# Fitting an antibody to a charged site on an Lrp/AsnC regulator

A surface rich in arginines and carboxylates poses a chemical problem: its charges are well solvated, and a binder that covers them must compensate for the water it displaces. The target here, an Lrp/AsnC family transcriptional regulator from Halobacteria, presents such a site, with acidic, basic and aromatic side chains spread over helices and loops.

The target sequence is: MDMANIRLNDADEAILQHLRDGRVTAAFLAKRTDWEREYLTQRLIRLDEHDLVQNLEGVGLYELLDEPVQA

The starting antibody Fv is: VH: QITLKESGPTLVKPTQTLTLTCTFSGFSLSTTYVEVSWIRQPPGKALEWLASIDYRGGNYNNPSLKSRLTVTKDTSKNQVVLTMTNMDPVDTATYYCARRSLSSTGGEEKVVWGQGTLVTVSS VL: DIQMTQSPSSLSTSVGDRVTITCRASQGIDDELAWYQQKPGKAPKLLIYAASNLHSGVASRFSGSGSGTDFTFTISSLQPEDVATYFCQQDDNYPLTFGQGTKLEIK

The two are predicted to dock like this:
Amino acid sequence: MDMANIRLNDADEAILQHLRDGRVTAAFLAKRTDWEREYLTQRLIRLDEHDLVQNLEGVGLYELLDEPVQA
Amino acid sequence: QITLKESGPTLVKPTQTLTLTCTFSGFSLSTTYVEVSWIRQPPGKALEWLASIDYRGGNYNNPSLKSRLTVTKDTSKNQVVLTMTNMDPVDTATYYCARRSLSSTGGEEKVVWGQGTLVTVSS
Amino acid sequence: DIQMTQSPSSLSTSVGDRVTITCRASQGIDDELAWYQQKPGKAPKLLIYAASNLHSGVASRFSGSGSGTDFTFTISSLQPEDVATYFCQQDDNYPLTFGQGTKLEIK
Repeated sequence: MDMANIRLNDADEAILQHLRDGRVTAAFLAKRTDWEREYLTQRLIRLDEHDLVQNLEGVGLYELLDEPVQA
Repeated sequence: QITLKESGPTLVKPTQTLTLTCTFSGFSLSTTYVEVSWIRQPPGKALEWLASIDYRGGNYNNPSLKSRLTVTKDTSKNQVVLTMTNMDPVDTATYYCARRSLSSTGGEEKVVWGQGTLVTVSS
Repeated sequence: DIQMTQSPSSLSTSVGDRVTITCRASQGIDDELAWYQQKPGKAPKLLIYAASNLHSGVASRFSGSGSGTDFTFTISSLQPEDVATYFCQQDDNYPLTFGQGTKLEIK
């Protein structure tokens, strides 16, 4: 199975950087960044669809899945 | 004002290696959240993406051409170079470079294309 | 790879008419779709990005809509200078892919 090669924007990179420090929610990220909660939710869903992050228990708590260095 | 210009040979023979250079003006390749792409267009046909190199140095090549393509950048010269091996007459096309923004913010120029250069592959 | 299927392949209509061109992606690309105009011998010109956002300096008669897999590009009132080929491009996923284009002519 080939891994998806999605293109990442600046918001995605900020999300992934925060996830390296621990689990996040869209609400948490909205308080730590300049993006709106709704936009961050859209980006998190997309990252989850491409197996870069995981929505724990479907409750909007995300953790990093695909770490290139540790894979 | 950001401009891009493709330079290189306009005629190559089959099996030769094509090297094209994209030179940027009004913009530094060290800028974050940008991507430079090479795209070609055979006469009268659709555009085909060849390869990209992003601000982190990530390289992305079209899988159908992967072993033939190399893209590098030289930030000090403000240049991106495409090398394509084993050229064939079907590779005759106009070759473009384009700078694309990876920023989520509006109001900035999202993409800038070079004028393109026609490369003819013929005996 | 994400295939972009564009319809129609050519269109001939009159000045002042409404023009509609569609683009379908073979899988979901959210709103990661651009519309370009290309005139003979020229580089493509970006008209619409992120499915519906009008690029700077582009006339307001151009618009785009859609998300997911189905996208529409519209010229509200065709002008003589709009004779060109129009195509969509997805930039959600590598490899980046383009529609085959719609050649627009005036009757």

All structures and outcomes described here are computed from models of the interface, and none is measured. Each round mutates the working design, the best variant so far, and is compared with it. Antibody residues carry the prefix VH or VL, and unprefixed residues belong to the target. Numbering is sequential along each chain.

## 1. VH E35→T and VL Y94→I

With VH E35→T and VL Y94→I together, predicted affinity is lower. In the starting design, VH E35 forms a salt bridge with R7, while VL Y94 lies against N5 and R7 and shares a backbone hydrogen bond with N5. The variant cannot be placed reliably. Both mutations may loosen the hold on R7, but their effects cannot be separated, and neither is kept.

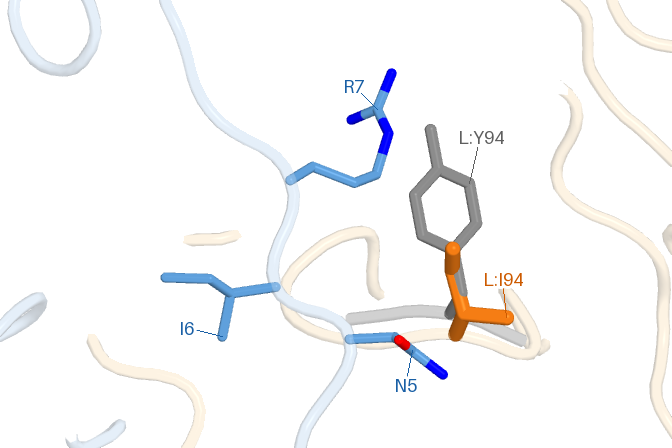
VL Y94→I near target N5, I6 and R7, overlaid on the earlier pose, with the old side chain gray, the new one orange and target residues blue. Each close-up shows one of several predicted models, with close polar atoms joined by dashes; a bond that most other predictions lack is treated as absent in the text.

## 2. VL Y94→N

VL Y94→N is expected to give a stronger binder and enters the working design. The asparagine, in CDR-L3, preserves the backbone bond to N5 and the contact with R7. It gives up the ring's packing against N5 but adds a hydrogen bond to R7, whose guanidinium plausibly welcomes an amide acceptor.

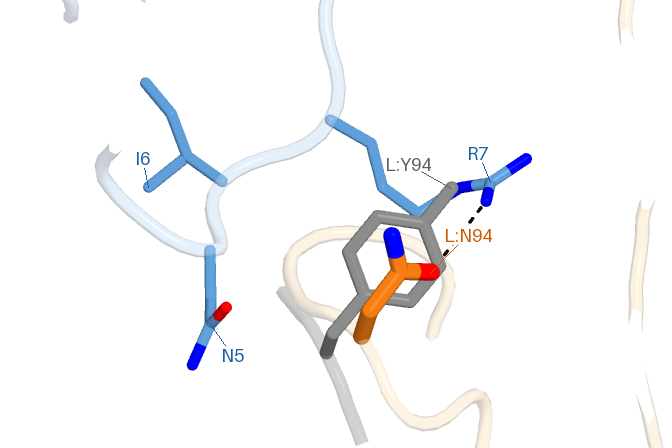
VL Y94→N beside target N5, I6 and R7.

## 3. VH S104→L

Predicted affinity is far lower after VH S104→L, so serine stays. This CDR-H3 residue hydrogen-bonds to D10 and W35 and rests against Y39. Leucine is larger and has no hydroxyl, so it probably fits this polar niche poorly, although the variant's pose is too uncertain to show how.

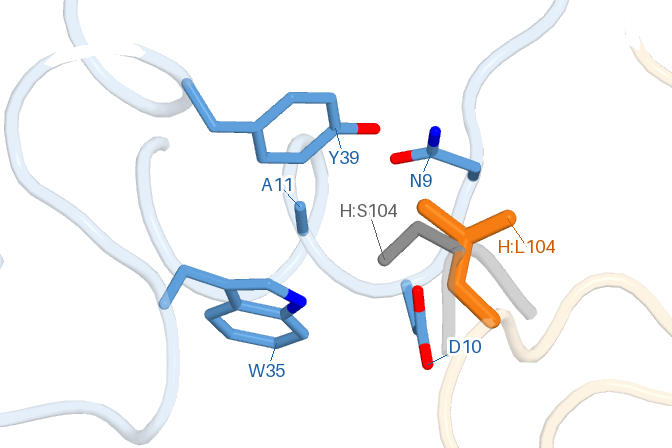
VH S104→L among target N9, D10, A11, W35 and Y39.

## 4. VH S103→I

The neighbouring mutation VH S103→I is expected to make a much weaker binder and is discarded. The serine hydrogen-bonds to D10, whereas the isoleucine variant has no dependable placement. A branched hydrocarbon may both crowd the loop and deprive the carboxylate of a partner.

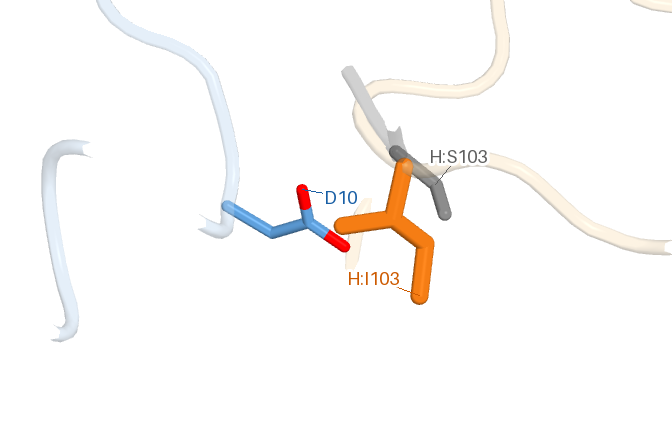
VH S103→I near target D10, overlaid on the earlier pose.

## 5. VL D91→L and VL N94→Y

Combining VL D91→L with VL N94→Y raises predicted affinity, and both are carried forward. VL D91 touches R7 in the working design without the salt bridge it had at the start, and leucine maintains that contact. The restored tyrosine trades the hydrogen bond to R7 for renewed packing against N5.

This variant differs from the start only by VL D91→L, so leucine accounts for the predicted gain over that design. It may suit the aliphatic part of R7 while avoiding the cost of burying a carboxylate. Whether tyrosine or asparagine is its better companion remains untested.

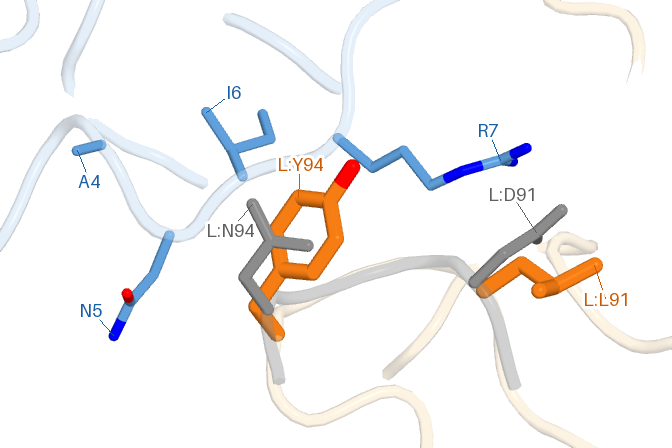
VL D91→L and VL N94→Y with target A4, N5, I6 and R7.

## 6. VL L91→W and VL Y94→E

A much weaker binder is expected from VL L91→W with VL Y94→E, and the pair is dropped. The leucine and tyrosine both lie against R7, and no convincing complex emerges once they are replaced. Tryptophan may be too bulky, or glutamate a poor substitute for the ring's surface.

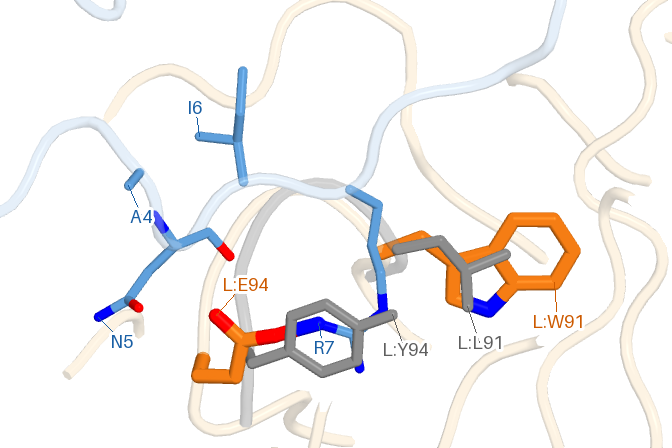
VL L91→W and VL Y94→E with target A4, N5, I6 and R7.

## 7. VL E32→G

VL E32→G lowers predicted affinity sharply and is not retained. The CDR-L1 glutamate forms salt bridges with the helical residues R43 and R46. Glycine offers neither charge nor side-chain surface to these arginines, which probably explains why the modelled binding mode becomes uncertain.

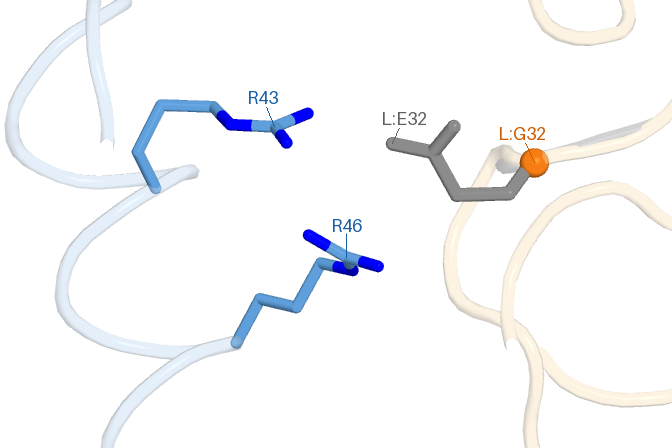
VL E32→G near target R43 and R46, overlaid on the earlier pose.

## 8. VH E35→Y

For VH E35→Y, predicted affinity is much lower, and glutamate remains. A large neutral ring cannot reproduce the salt bridge to R7, and the variant has no trustworthy pose. Consistent with round 1, this suggests that R7 needs a countercharge here.

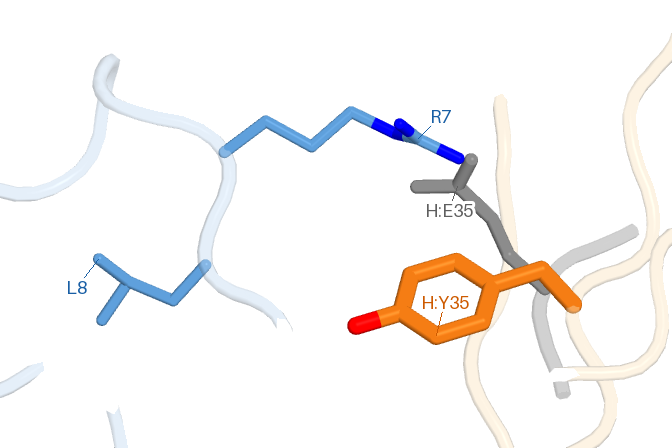
VH E35→Y near target R7 and L8, overlaid on the earlier pose.

## 9. VL D92→F

The VL D92→F variant is expected to be a weaker binder and is set aside. The aspartate bonds through its backbone to R7 and R46, pairs its charge with R46 and hydrogen-bonds to H50. Phenylalanine merely leans on H50. The pose shifts, removing the packing of VL D30 and VL E32 against R46 and the backbone bond between VH L102 and D10. Aromatic contact apparently cannot replace the polar network.

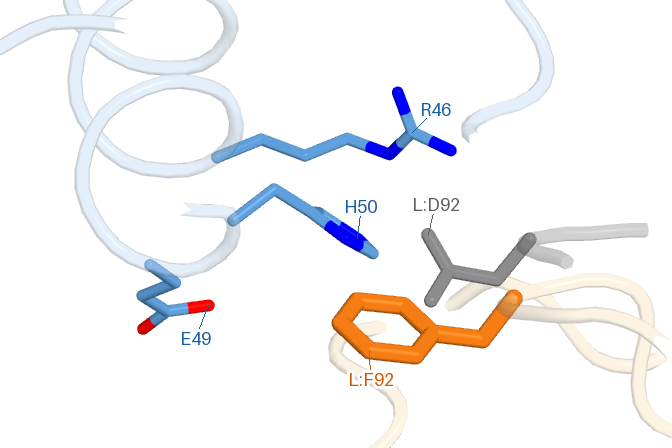
VL D92→F beside target R46, E49 and H50.

## 10. VH Y33→P

Predicted affinity falls steeply with VH Y33→P, so the working design is unchanged. The CDR-H1 tyrosine rests against D10, while proline makes no lasting contact. In the shifted pose, VH T105 reaches D34 and VL E32 reaches N9, but VH L102, VH S103 and VH S104 lose hydrogen bonds to D10. Either the missing ring or proline's constrained backbone could be responsible.

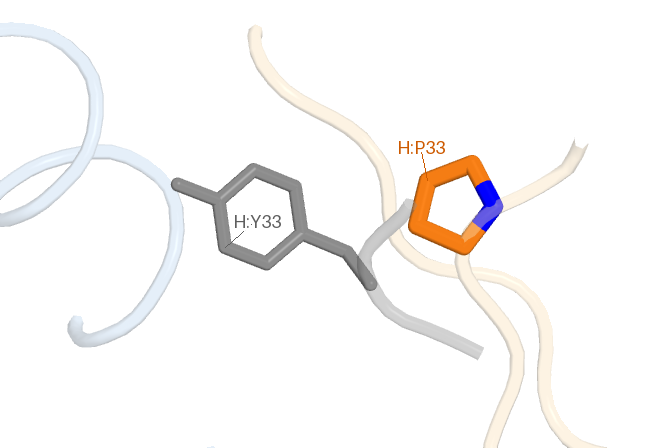
VH Y33→P, with the old binder overlaid on the new pose and no target residue near enough to draw.

## 11. VH T105→R

With VH T105→R, predicted affinity is higher, and the mutation is adopted. Threonine only grazes D10 and W35, whereas arginine lies along E36 and makes backbone-to-backbone hydrogen bonds with D34 and E36. The pose shifts, bringing VH L102 against N9 and W35, and VL Y94 against I6.

As in round 10, CDR-H3 gives up hydrogen bonds to D10, but here the new contacts appear to compensate. A long cationic side chain plausibly suits this acidic loop, although no salt bridge is modelled for it.

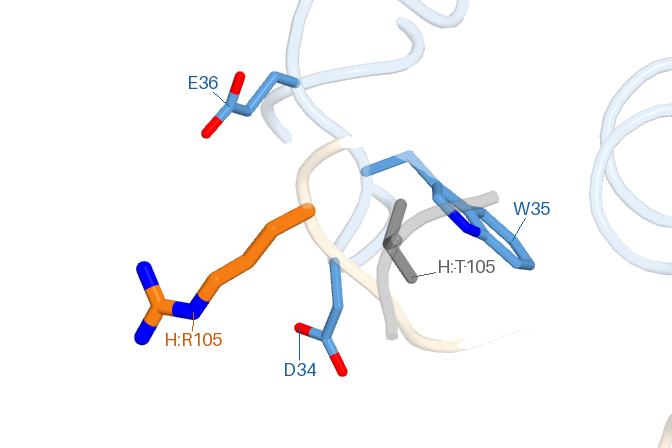
VH T105→R beside target D34, W35 and E36, with the old binder overlaid on the new pose.

## 12. VH R100→Q

VH R100→Q leaves predicted affinity about the same and is not carried forward. The arginine sits close to the like charge of R7, which glutamine only brushes. Any relief of repulsion may be offset by a shift in pose: VH L102 regains its backbone bond to D10 but leaves N9 and W35, and VH R105 loses its backbone bond to E36.

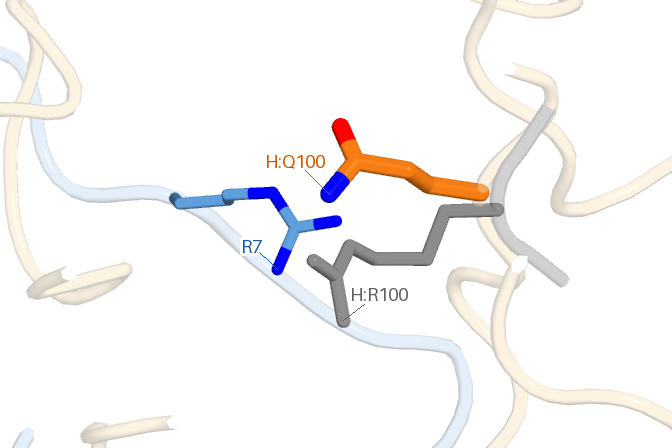
VH R100→Q near target R7, with the old binder overlaid on the new pose.

## 13. VL D30→S

A stronger binder is expected from VL D30→S, which joins the working design. The aspartate forms a salt bridge with R46 but also lies near the negative charge of E49. Serine stays against R46 and hydrogen-bonds to E49, probably turning a repulsion into a favorable contact. Elsewhere, VL E32 gains a salt bridge to R7, and VH R105 a hydrogen bond to the D34 backbone.

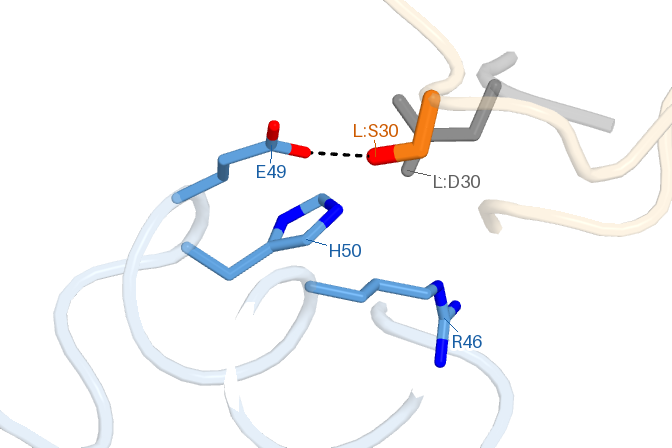
VL D30→S beside target R46, E49 and H50.

## 14. VH G107→V and VL D92→Q

Together, VH G107→V and VL D92→Q give far lower predicted affinity, and neither is kept. The glycine skims W35 and Y39, while valine finds no stable contact. Glutamine preserves the aspartate's backbone bonds, but reduces the R46 salt bridge to a hydrogen bond and the H50 hydrogen bond to packing. CDR-H3 regains bonds to D10 as VH Y33 loses contacts with D34 and W35, and VH Y55 with D10. Lost charge, reduced loop flexibility or both may contribute.

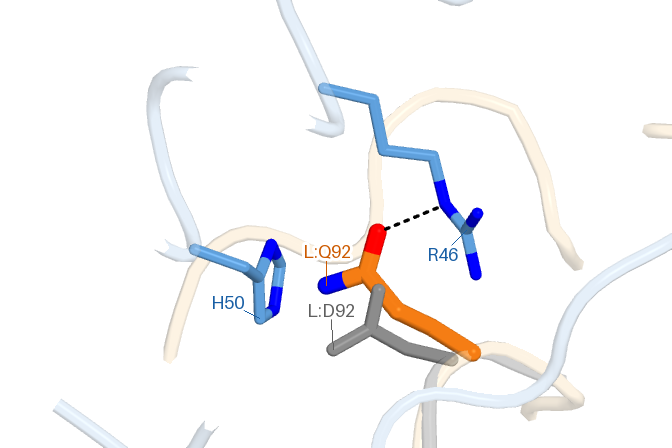
VL D92→Q beside target R46 and H50.

## 15. VH Y33→R

Predicted affinity is essentially unchanged by VH Y33→R, so tyrosine stays. Its ring now contacts D10, D34 and W35, and it hydrogen-bonds to D34. Arginine retains only the D10 contact, and VH R56 loses its salt bridge to D10. The contacts do not explain why these losses are tolerated.

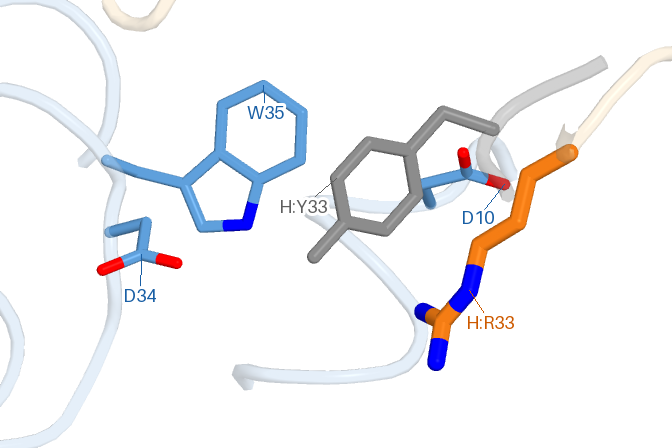
VH Y33→R among target D10, D34 and W35.

## What the predictions favor

The best design is that of round 13. It carries VH T105→R, VL D30→S and VL D91→L, has a confidently modelled interface, and is expected to be a much stronger binder than the start.

Its sequence is: VH: QITLKESGPTLVKPTQTLTLTCTFSGFSLSTTYVEVSWIRQPPGKALEWLASIDYRGGNYNNPSLKSRLTVTKDTSKNQVVLTMTNMDPVDTATYYCARRSLSSRGGEEKVVWGQGTLVTVSS VL: DIQMTQSPSSLSTSVGDRVTITCRASQGISDELAWYQQKPGKAPKLLIYAASNLHSGVASRFSGSGSGTDFTFTISSLQPEDVATYFCQQLDNYPLTFGQGTKLEIK

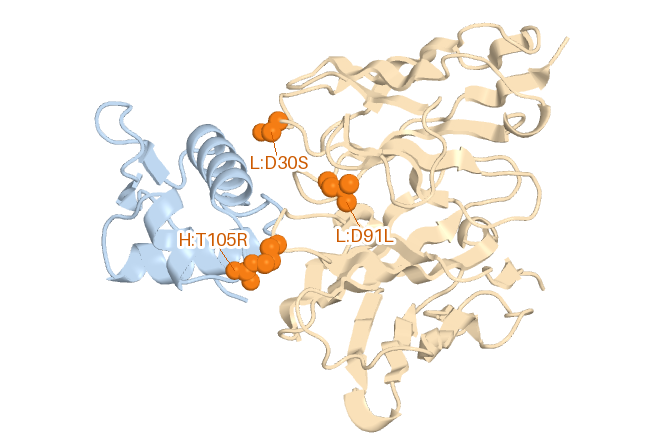
The final complex, with the target pale blue, the binder pale orange and side chains that differ from the start as orange spheres.

On the basic side of the site, the predictions favor carboxylates at VH E35, VL E32 and VL D92, which between them pair with R7, R43 and R46. Acid is not preferred everywhere: leucine serves better at VL 91, flanking R7 alongside VL Y94, and a small neutral hydrogen-bonding residue suits VL 30, where E49 adjoins R46.

On the acidic side, they favor arginine at VH 105, against the D34–E36 loop, and either tyrosine or arginine at VH 33. Serine is preferred at VH 103 and VH 104, although both were tested only before the pose changed. The substitutions to avoid are bulky hydrophobic residues at those serines, proline at VH 33, and those that strip the arginines of their paired carboxylates.